# Reshaping a minibinder against YybR

Our target is YybR, a putative HTH-type transcriptional regulator from bacteria, possibly just one domain of it: MVTITGSGSAQKPGSQEPPALDPYLEGCPTRRVLDRIGDRWTVLIVGALAEGPRRFTEIRRQVAGISQKMLTQTLRGLEQDGLVTRTVYAEVPPRVEYELTEAGSTLREPLKALEQWSIDHFGDIERSWAAFDERGSA

Our starting binder has 68 residues: MEEELRKILEKYGYSKAFENFEEVFQHFVNFGEPEEYLDLLESILGSSPEYADLYEDLVELFRKFLAQ

The predicted pose of the binder on its target:
């Protein structure tokens, strides 16, 4: 087998090259990241943390309708991805705060743009819902 | 557990701290770190004579809850 000469990256016999980061390819690992950031709770939680550190209860109050389970799962995923950090304050009484990391802060603009898009297009979407439902009832 | 935690905190005059203790406990349990919460309680309460009874009551409650 002839390998096209590449950069200085060495490959062991029998190993595969790392997959190209192309989200349009099935199996691209960045699809997991897209799944995370496309979640509505991620959008709202990143927004809630945009102004600084928050306690769990403060985030929950600001994100109306989120369950404790969903808030926990979303914060855990964001921490796992390095987008949120938590700080435990060992005082009496104790407290925990959540804060965007520098990387997490870079998500503010993309997610805000998606949020704004949904607001800007909601009227057309609502009309489409109504038209679709009328076809179903006819 | 929520009601029992309130009763313990009321017993020692810490009713206003309920939200803090509950929130931090839920944090450690939900993140899969319940033993680290017990370590935190020991660190902040268990080494201080003024909190010894509160510490013992809280640890008993939370160990019972975690054993379920």
């Amino acid at each position: 087998m002839v390998t096209i000469t590449g950069s200085g990256s060495a490959q062991k016999p029998g190993s595969q090259e790392p997959p190209a980061l192309d989200p349009y390819l099935e199996g691209c690992p960045t699809r997991r990241v897209l799944d995370r950031i496309g979640d509505r709770w991620t959008v709202l939680i990143v927004g809630a943390l945009a102004e600084g550190p928050r306690r769990f209860t403060e985030i929950r109050r600001q994100v109306a309708g989120i369950s404790q389970k969903m808030l926990t799962q979303t914060l855990r995923g964001l921490e796992q991805d390095g987008l949120v950090t938590r700080t435990v304050y060992a005082e009496v009484p104790p407290r925990v705060e959540y804060e965007l990391t520098e990387a997490g802060s870079t998500l503010r603009e993309p997610l805000k743009a998606l949020e704004q898009w949904s607001i800007d297009h909601f009227g057309d979407i609502e009309r489409s819902w109504a038209a679709f439902d009328e076809r179903g009832s006819a | 557990m929520e009601e029992e935690l309130r009763k313990i905190l009321e017993k020692y005059g810490y009713s206003k701290a309920f939200e803090n203790f509950e929130e931090v406990f839920q944090h450690f349990v939900n993140f899969g770190e319940p033993e680290e919460y017990l370590d935190l309680l020991e660190s902040i309460l268990g080494s201080s004579p003024e909190y010894a009874d509160l510490y013992e009551d809280l640890v008993e409650l939370f160990r019972k809850f975690l054993a379920q």

The structures and binding changes we discuss all come from computational prediction; nothing is measured.

Let's look at the site. The target offers a helical surface, including F56, T57, R60, R61, Q68, T72 and R76. Beside it, strands carrying R86, V88, V96 and Y98 flank a largely nonpolar loop, A90 to P94. The binder lays its second helix across this surface and brings its third against the loop.

## L to M at position 54

Our first candidate changes L to M at position 54, in the binder's fourth helix. The predicted effect is neutral for binding.

The leucine has no steady contact with the target, so there is little to lose directly. The methionine version cannot be placed with confidence, though, which leaves some doubt. The starting design remains the running best.

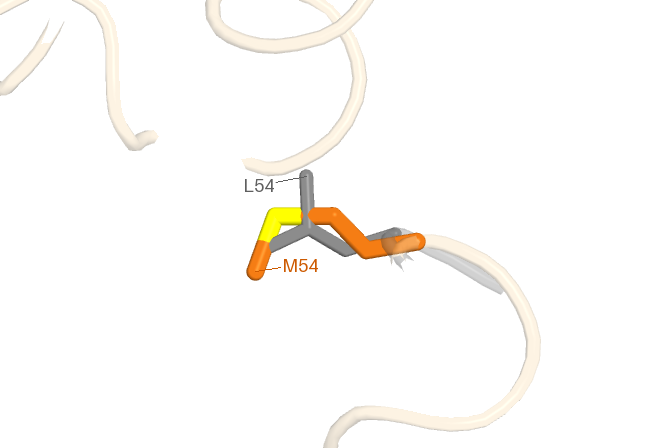
L to M at binder position 54, with no target residue near enough to draw; close-ups show old side chains in gray, new ones in orange and target residues in blue. Only one of the repeated predictions is pictured each time, with dashes for its possible hydrogen bonds; only those that persist from model to model count as bonds in the text.

## F to L at position 31

Next comes F to L at position 31, in the binder's second helix. This is likely an improvement in predicted binding.

The phenylalanine rests against target T72, R76 and R86; the leucine keeps T72 and R76. Elsewhere, binder H27 reaches target F56, binder Y14 meets target V92, and binder E23 leaves F56 and switches its salt bridge from target R55 to R60. Perhaps removing the bulky ring lets the helix settle differently. This becomes the running best.

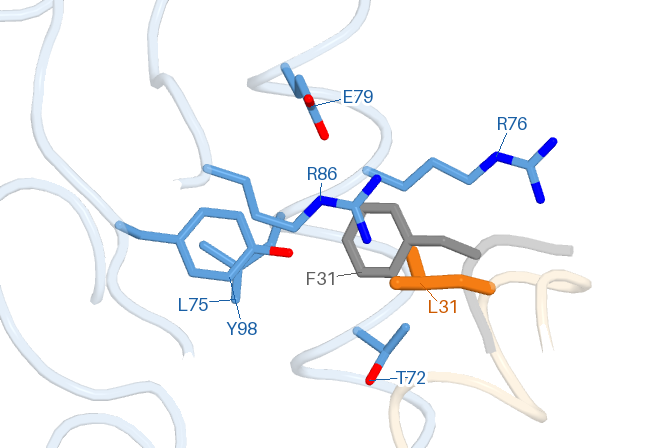
F to L at binder position 31, with target T72, R76 and R86.

## E to R at position 19, H to R at position 27

Now we change E to R at position 19 and H to R at position 27, both in the binder's second helix. The predicted verdict is strongly destabilizing for binding.

Binder E19 forms a salt bridge with target R61. Binder H27 sits against target F56, T72 and Y98, hydrogen-bonding to the latter two. With the arginines, no reliable pose emerges. Adding positive charge opposite an arginine-rich surface plausibly causes repulsion, but we cannot divide the blame. We keep neither.

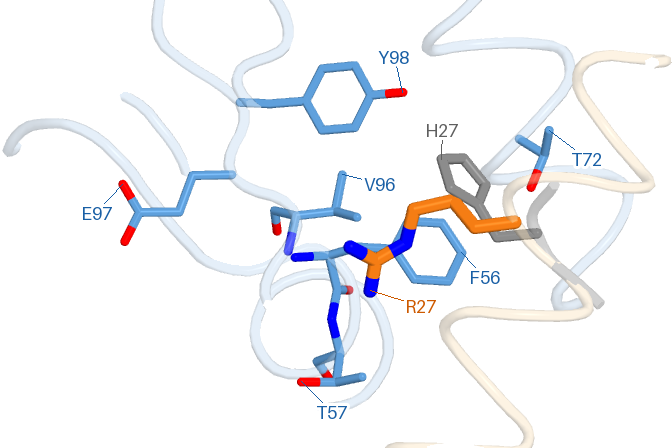
H to R at binder position 27, laid onto the earlier design's pose, with target F56, T72 and Y98.

## E to D at position 23, Q to E at position 26

On the same helix, we try E to D at position 23 with Q to E at position 26. The expected effect is highly unfavorable for binding.

Binder E23 touches target T57 and Q68 and pairs with R60 and R61, while binder Q26 leans on Q68. These replacements are chemically modest, yet the candidate has no convincing placement, and the contacts don't tell us why. The running best stands.

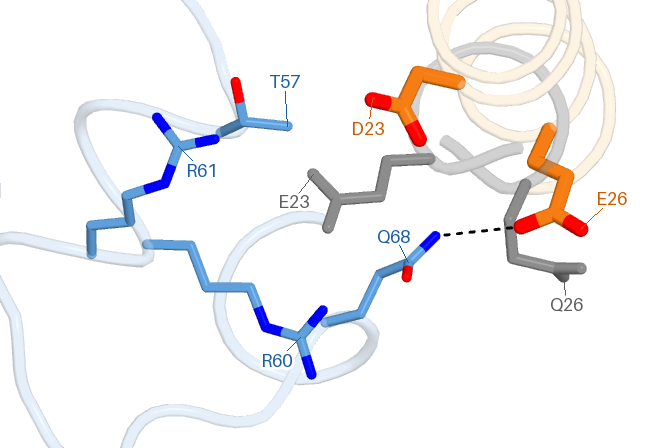
E to D at binder position 23 and Q to E at 26, with target T57, R60, R61 and Q68.

## N to D at position 20, S to N at position 48

Take N to D at position 20, in the binder's second helix, and S to N at position 48, in a loop. The pair is likely a gain for predicted binding.

The aspartate preserves the asparagine's contact with target P93 and adds a salt bridge to target R55. Position 48 has no lasting target contact either way. The new charge pair is an appealing explanation, although it is not tested alone. Both replacements enter the running best.

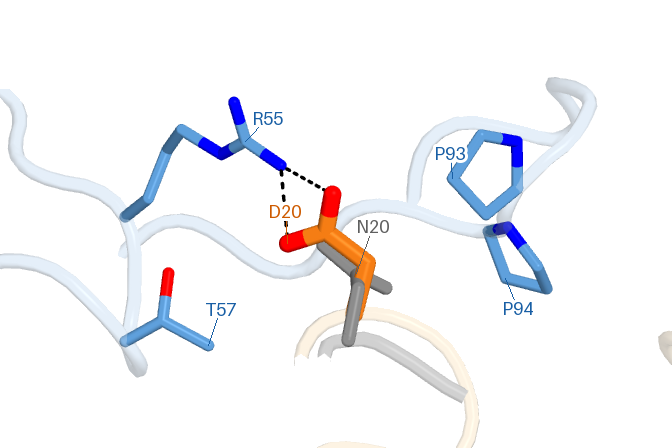
N to D at binder position 20, with target R55, T57, P93 and P94.

## H to W at position 27, L to T at position 31, L to R at position 41

This candidate combines H to W at position 27, L to T at position 31 and L to R at position 41. Our computed verdict is severely destabilizing for binding.

Beforehand, binder H27 nestles among target F56, T72 and Y98, binder L31 meets target T72 and R76, and binder L41, in the third helix, grazes target P94. Afterward, the pose is uncertain. Tryptophan may crowd its site, or arginine may disturb a nonpolar spot; we cannot single out a cause. All are discarded.

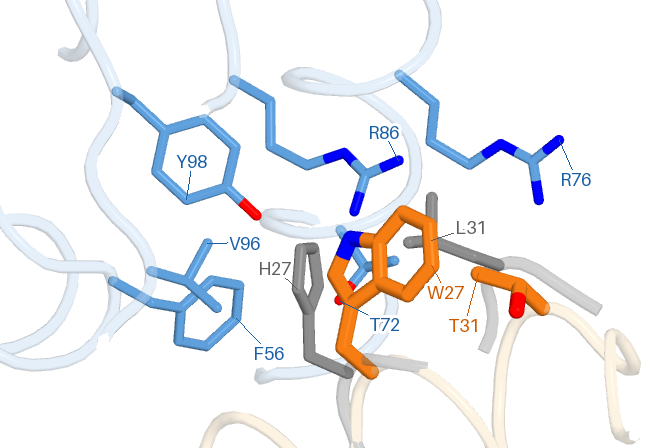
H to W at binder position 27 and L to T at 31, with target F56, T72, R76 and Y98.

## L to Y at position 45

In the binder's third helix, we change L to Y at position 45. The modelled effect is unfavorable for binding.

Like the leucine, the tyrosine touches target V92, and it adds a hydrogen bond to the backbone of target E91. Binder N30, meanwhile, loses target K69 and gains a backbone hydrogen bond with target Q73. The larger ring may shift the binder, but the contacts don't clearly explain the loss. Notice that extra hydrogen bonds guarantee nothing. Leucine stays.

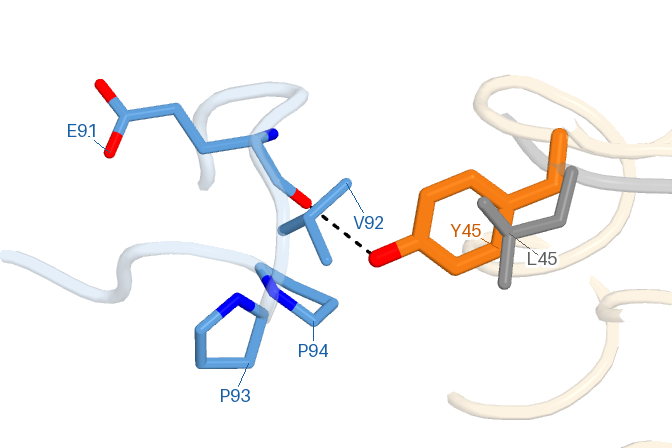
L to Y at binder position 45, with target E91 and V92.

## H to K at position 27

Here is H to K at position 27 of the binder, on its own. It is likely a major setback for predicted binding.

The histidine's packing and hydrogen bonds around target F56, T72 and Y98 give way to a complex with no dependable pose. A positive charge probably suits this partly nonpolar pocket poorly, especially with target R86 nearby. That reading also fits the earlier arginine candidate. We leave the lysine behind.

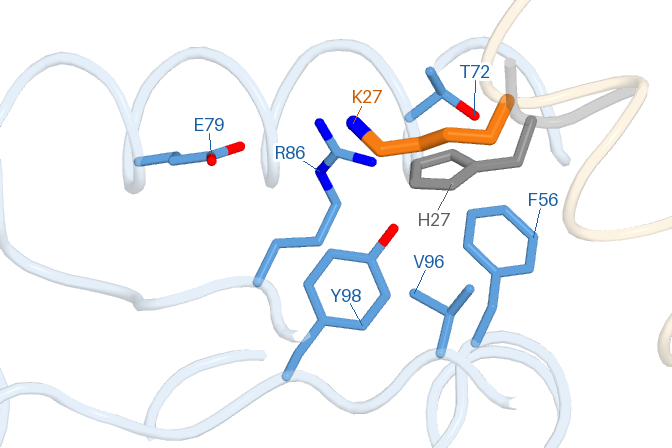
H to K at binder position 27, with target F56, T72, R86 and Y98.

## Q to H at position 26, N to P at position 30, I to V at position 44

We now combine Q to H at position 26, N to P at position 30 and I to V at position 44. The prediction is sharply destabilizing for binding.

Binder Q26 normally contacts target Q68, binder N30 meets target K69 and T72, and binder I44 covers target A90 and P94. The candidate finds no clear docking position. Proline is a natural suspect, since it lacks the backbone hydrogen the second helix needs, but the other replacements may contribute. None carries forward.

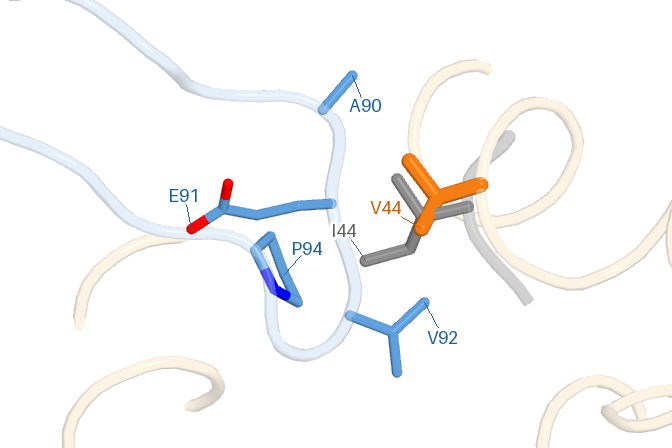
I to V at binder position 44, with target A90 and P94.

## F to Y at position 28

Consider F to Y at position 28, in the binder's second helix. Its predicted effect on binding is neutral.

The phenylalanine lies against target V96; the tyrosine only brushes target R86, V88 and V96. The added hydroxyl apparently finds no useful partner, so we retain phenylalanine.

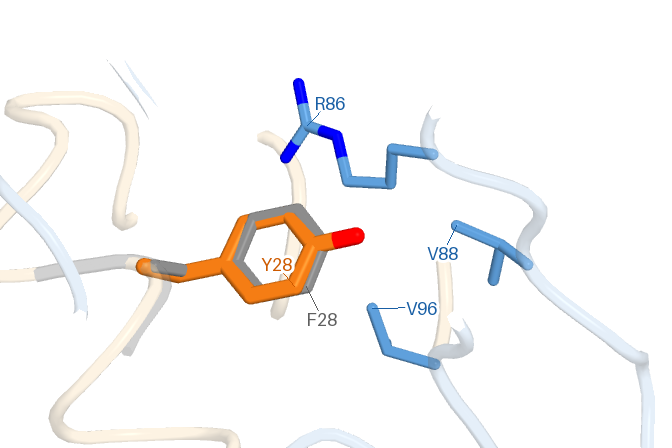
F to Y at binder position 28, with target R86, V88 and V96.

## E to D at position 23

We return to E to D at position 23, this time alone. It is likely a step forward in predicted binding.

The glutamate packs against target T57 and Q68 and pairs with R60. The aspartate keeps that salt bridge, hydrogen-bonds to T57 and Q68, and nestles against F56 and R60. Binder E19, D20 and V24 also gain contacts with target R60, T57 and P94, respectively. The shorter acid may let the helix sit closer. Its earlier, poor showing came alongside E26 and before D20 and N48 arrived, so context seems to matter. This is our new running best.

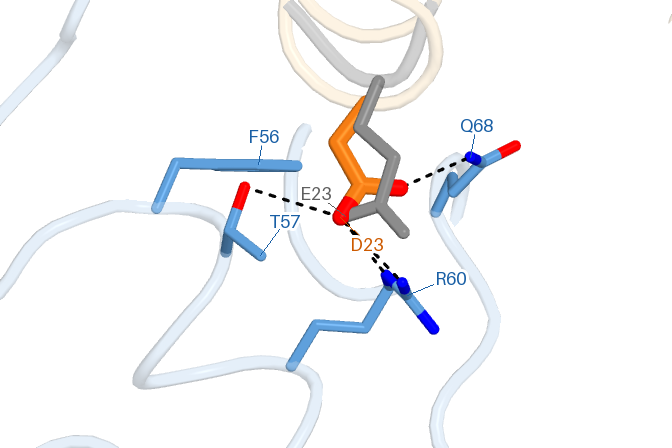
E to D at binder position 23, with target F56, T57, R60 and Q68.

## H to L at position 27, S to K at position 43, Y to F at position 55

Next we make H to L at position 27, S to K at position 43 and Y to F at position 55. The computed verdict is stabilizing for binding.

Binder L27 gives up the histidine's hydrogen bonds and its contact with target Y98, packing instead against F56, T72 and V96. Binder K43, in the third helix, and F55, in the fourth, reach target A90 and V92, where their predecessors had no steady contact. Some contacts disappear, including binder Y14 with target V92. Better nonpolar coverage may explain the gain, though the credit belongs to the group. All three join the running best.

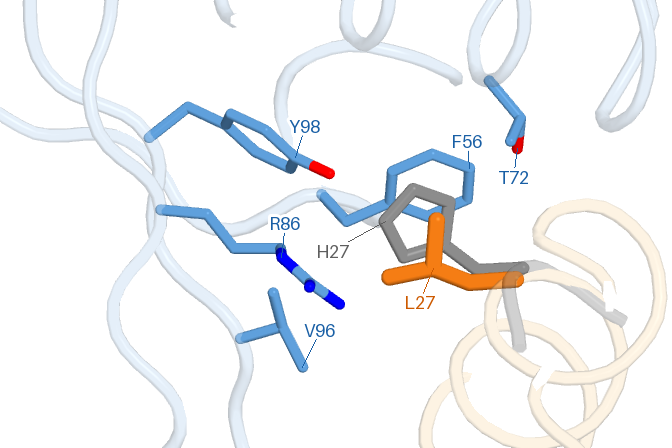
H to L at binder position 27, with target F56, T72, V96 and Y98.

## F to M at position 21, L to I at position 31

Now we pair F to M at position 21 with L to I at position 31, both in the binder's second helix. The expected effect is very unfavorable for binding.

Binder F21 spans target P93 and P94, whereas methionine reaches only P93. Isoleucine trades the leucine's packing on target T72 and R76 for a backbone hydrogen bond with R76. Despite gains elsewhere, binder D20, V24 and F28 lose target P93, P94 and V88, respectively. Aromatic rings stack well on prolines, so losing the ring may matter, but this pair cannot prove it. We keep neither.

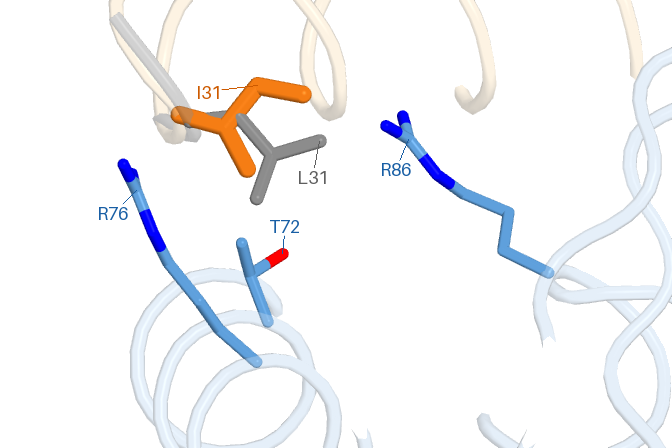
L to I at binder position 31, with target T72, R76 and R86.

## Q to E at position 26

This candidate isolates Q to E at position 26 of the binder. For predicted binding, it is likely a wash.

Both side chains rest on target Q68, and the new charge gains no salt bridge. D23 and E26 therefore appear compatible in this background, despite their earlier result together. Glutamine stays.

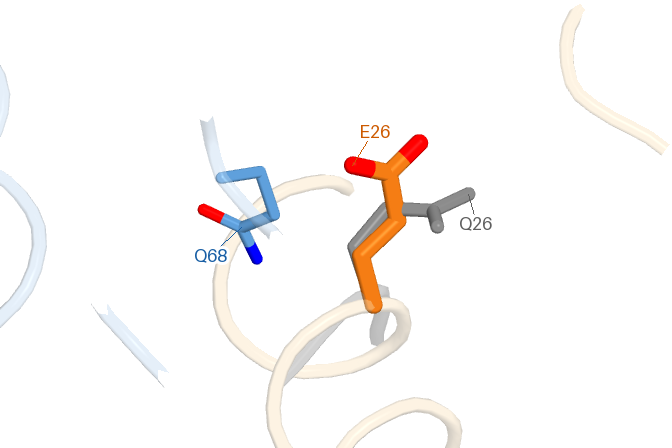
Q to E at binder position 26, with target Q68.

## L to G at position 31

We try L to G at position 31 of the binder. The predicted verdict is neutral for binding.

Packing against target T72 and R76 vanishes, leaving a backbone hydrogen bond with R76. So leucine's contacts seem dispensable here, and its earlier advantage may have come from removing phenylalanine. This also turns suspicion toward position 21 in the methionine–isoleucine pair. The running best keeps leucine.

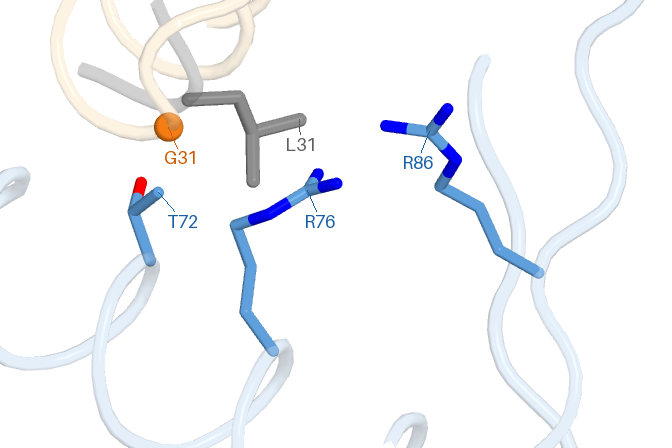
L to G at binder position 31, with target T72, R76 and R86.

## L to E at position 40

In the binder's third helix, we change L to E at position 40. The modelled effect is strongly unfavorable for binding.

Leucine covers target V88, A90 and P94; glutamate holds only V88. A few contacts appear elsewhere, but binder D23 loses its side-chain hydrogen bonds to target T57 and Q68, and binder F28 leaves target V88. A charge against this nonpolar patch probably unsettles the wider interface. Leucine remains.

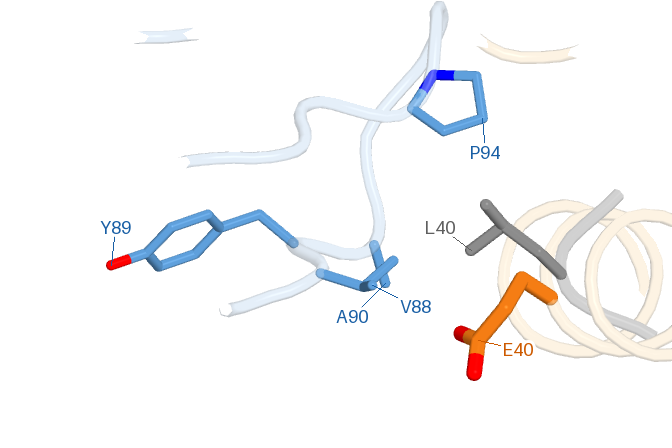
L to E at binder position 40, with target V88, A90 and P94.

## What YybR wants from a binder

Our overall best carries D20, D23, L27, L31, K43, N48 and F55. It is predicted to bind far better than the start, with a confidently modelled interface.

Here is its sequence: MEEELRKILEKYGYSKAFEDFEDVFQLFVNLGEPEEYLDLLEKILGSNPEYADLFEDLVELFRKFLAQ

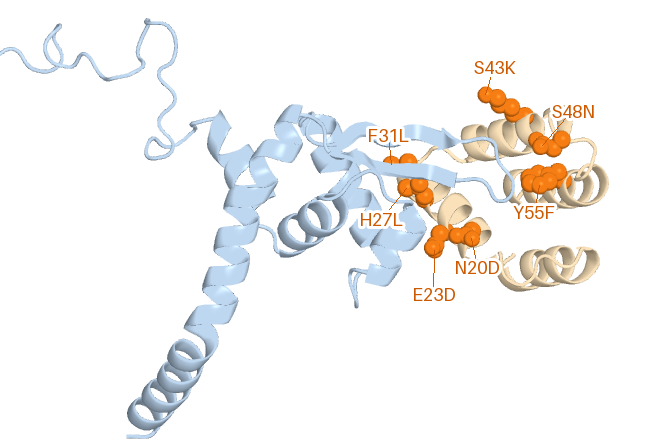
The whole final complex, with the target pale blue, the binder pale orange and side chains that differ from the start as orange spheres.

The predictions favor acids at binder positions 19, 20 and 23, facing target R55, R60 and R61, with the shorter aspartate at 23. Binder E33 adds a salt bridge to target R86.

They also favor nonpolar cover for the target's loop and strands: binder F21 on the prolines, V24 and F28 on the valines, L40 and I44 around A90 and P94, and F55 by V92. Binder position 27 suits a moderately sized, uncharged side chain against target F56, T72 and V96. Position 31 does better with leucine than phenylalanine and tolerates glycine, while 26 accepts glutamine or glutamate.

The clearest things to avoid, on these predictions, are lysine at binder position 27, an acid at 40 and tyrosine at 45. Arginine at 19 or 27, tryptophan at 27, proline at 30 and losing the ring at 21 also look risky, though we see those only in combination.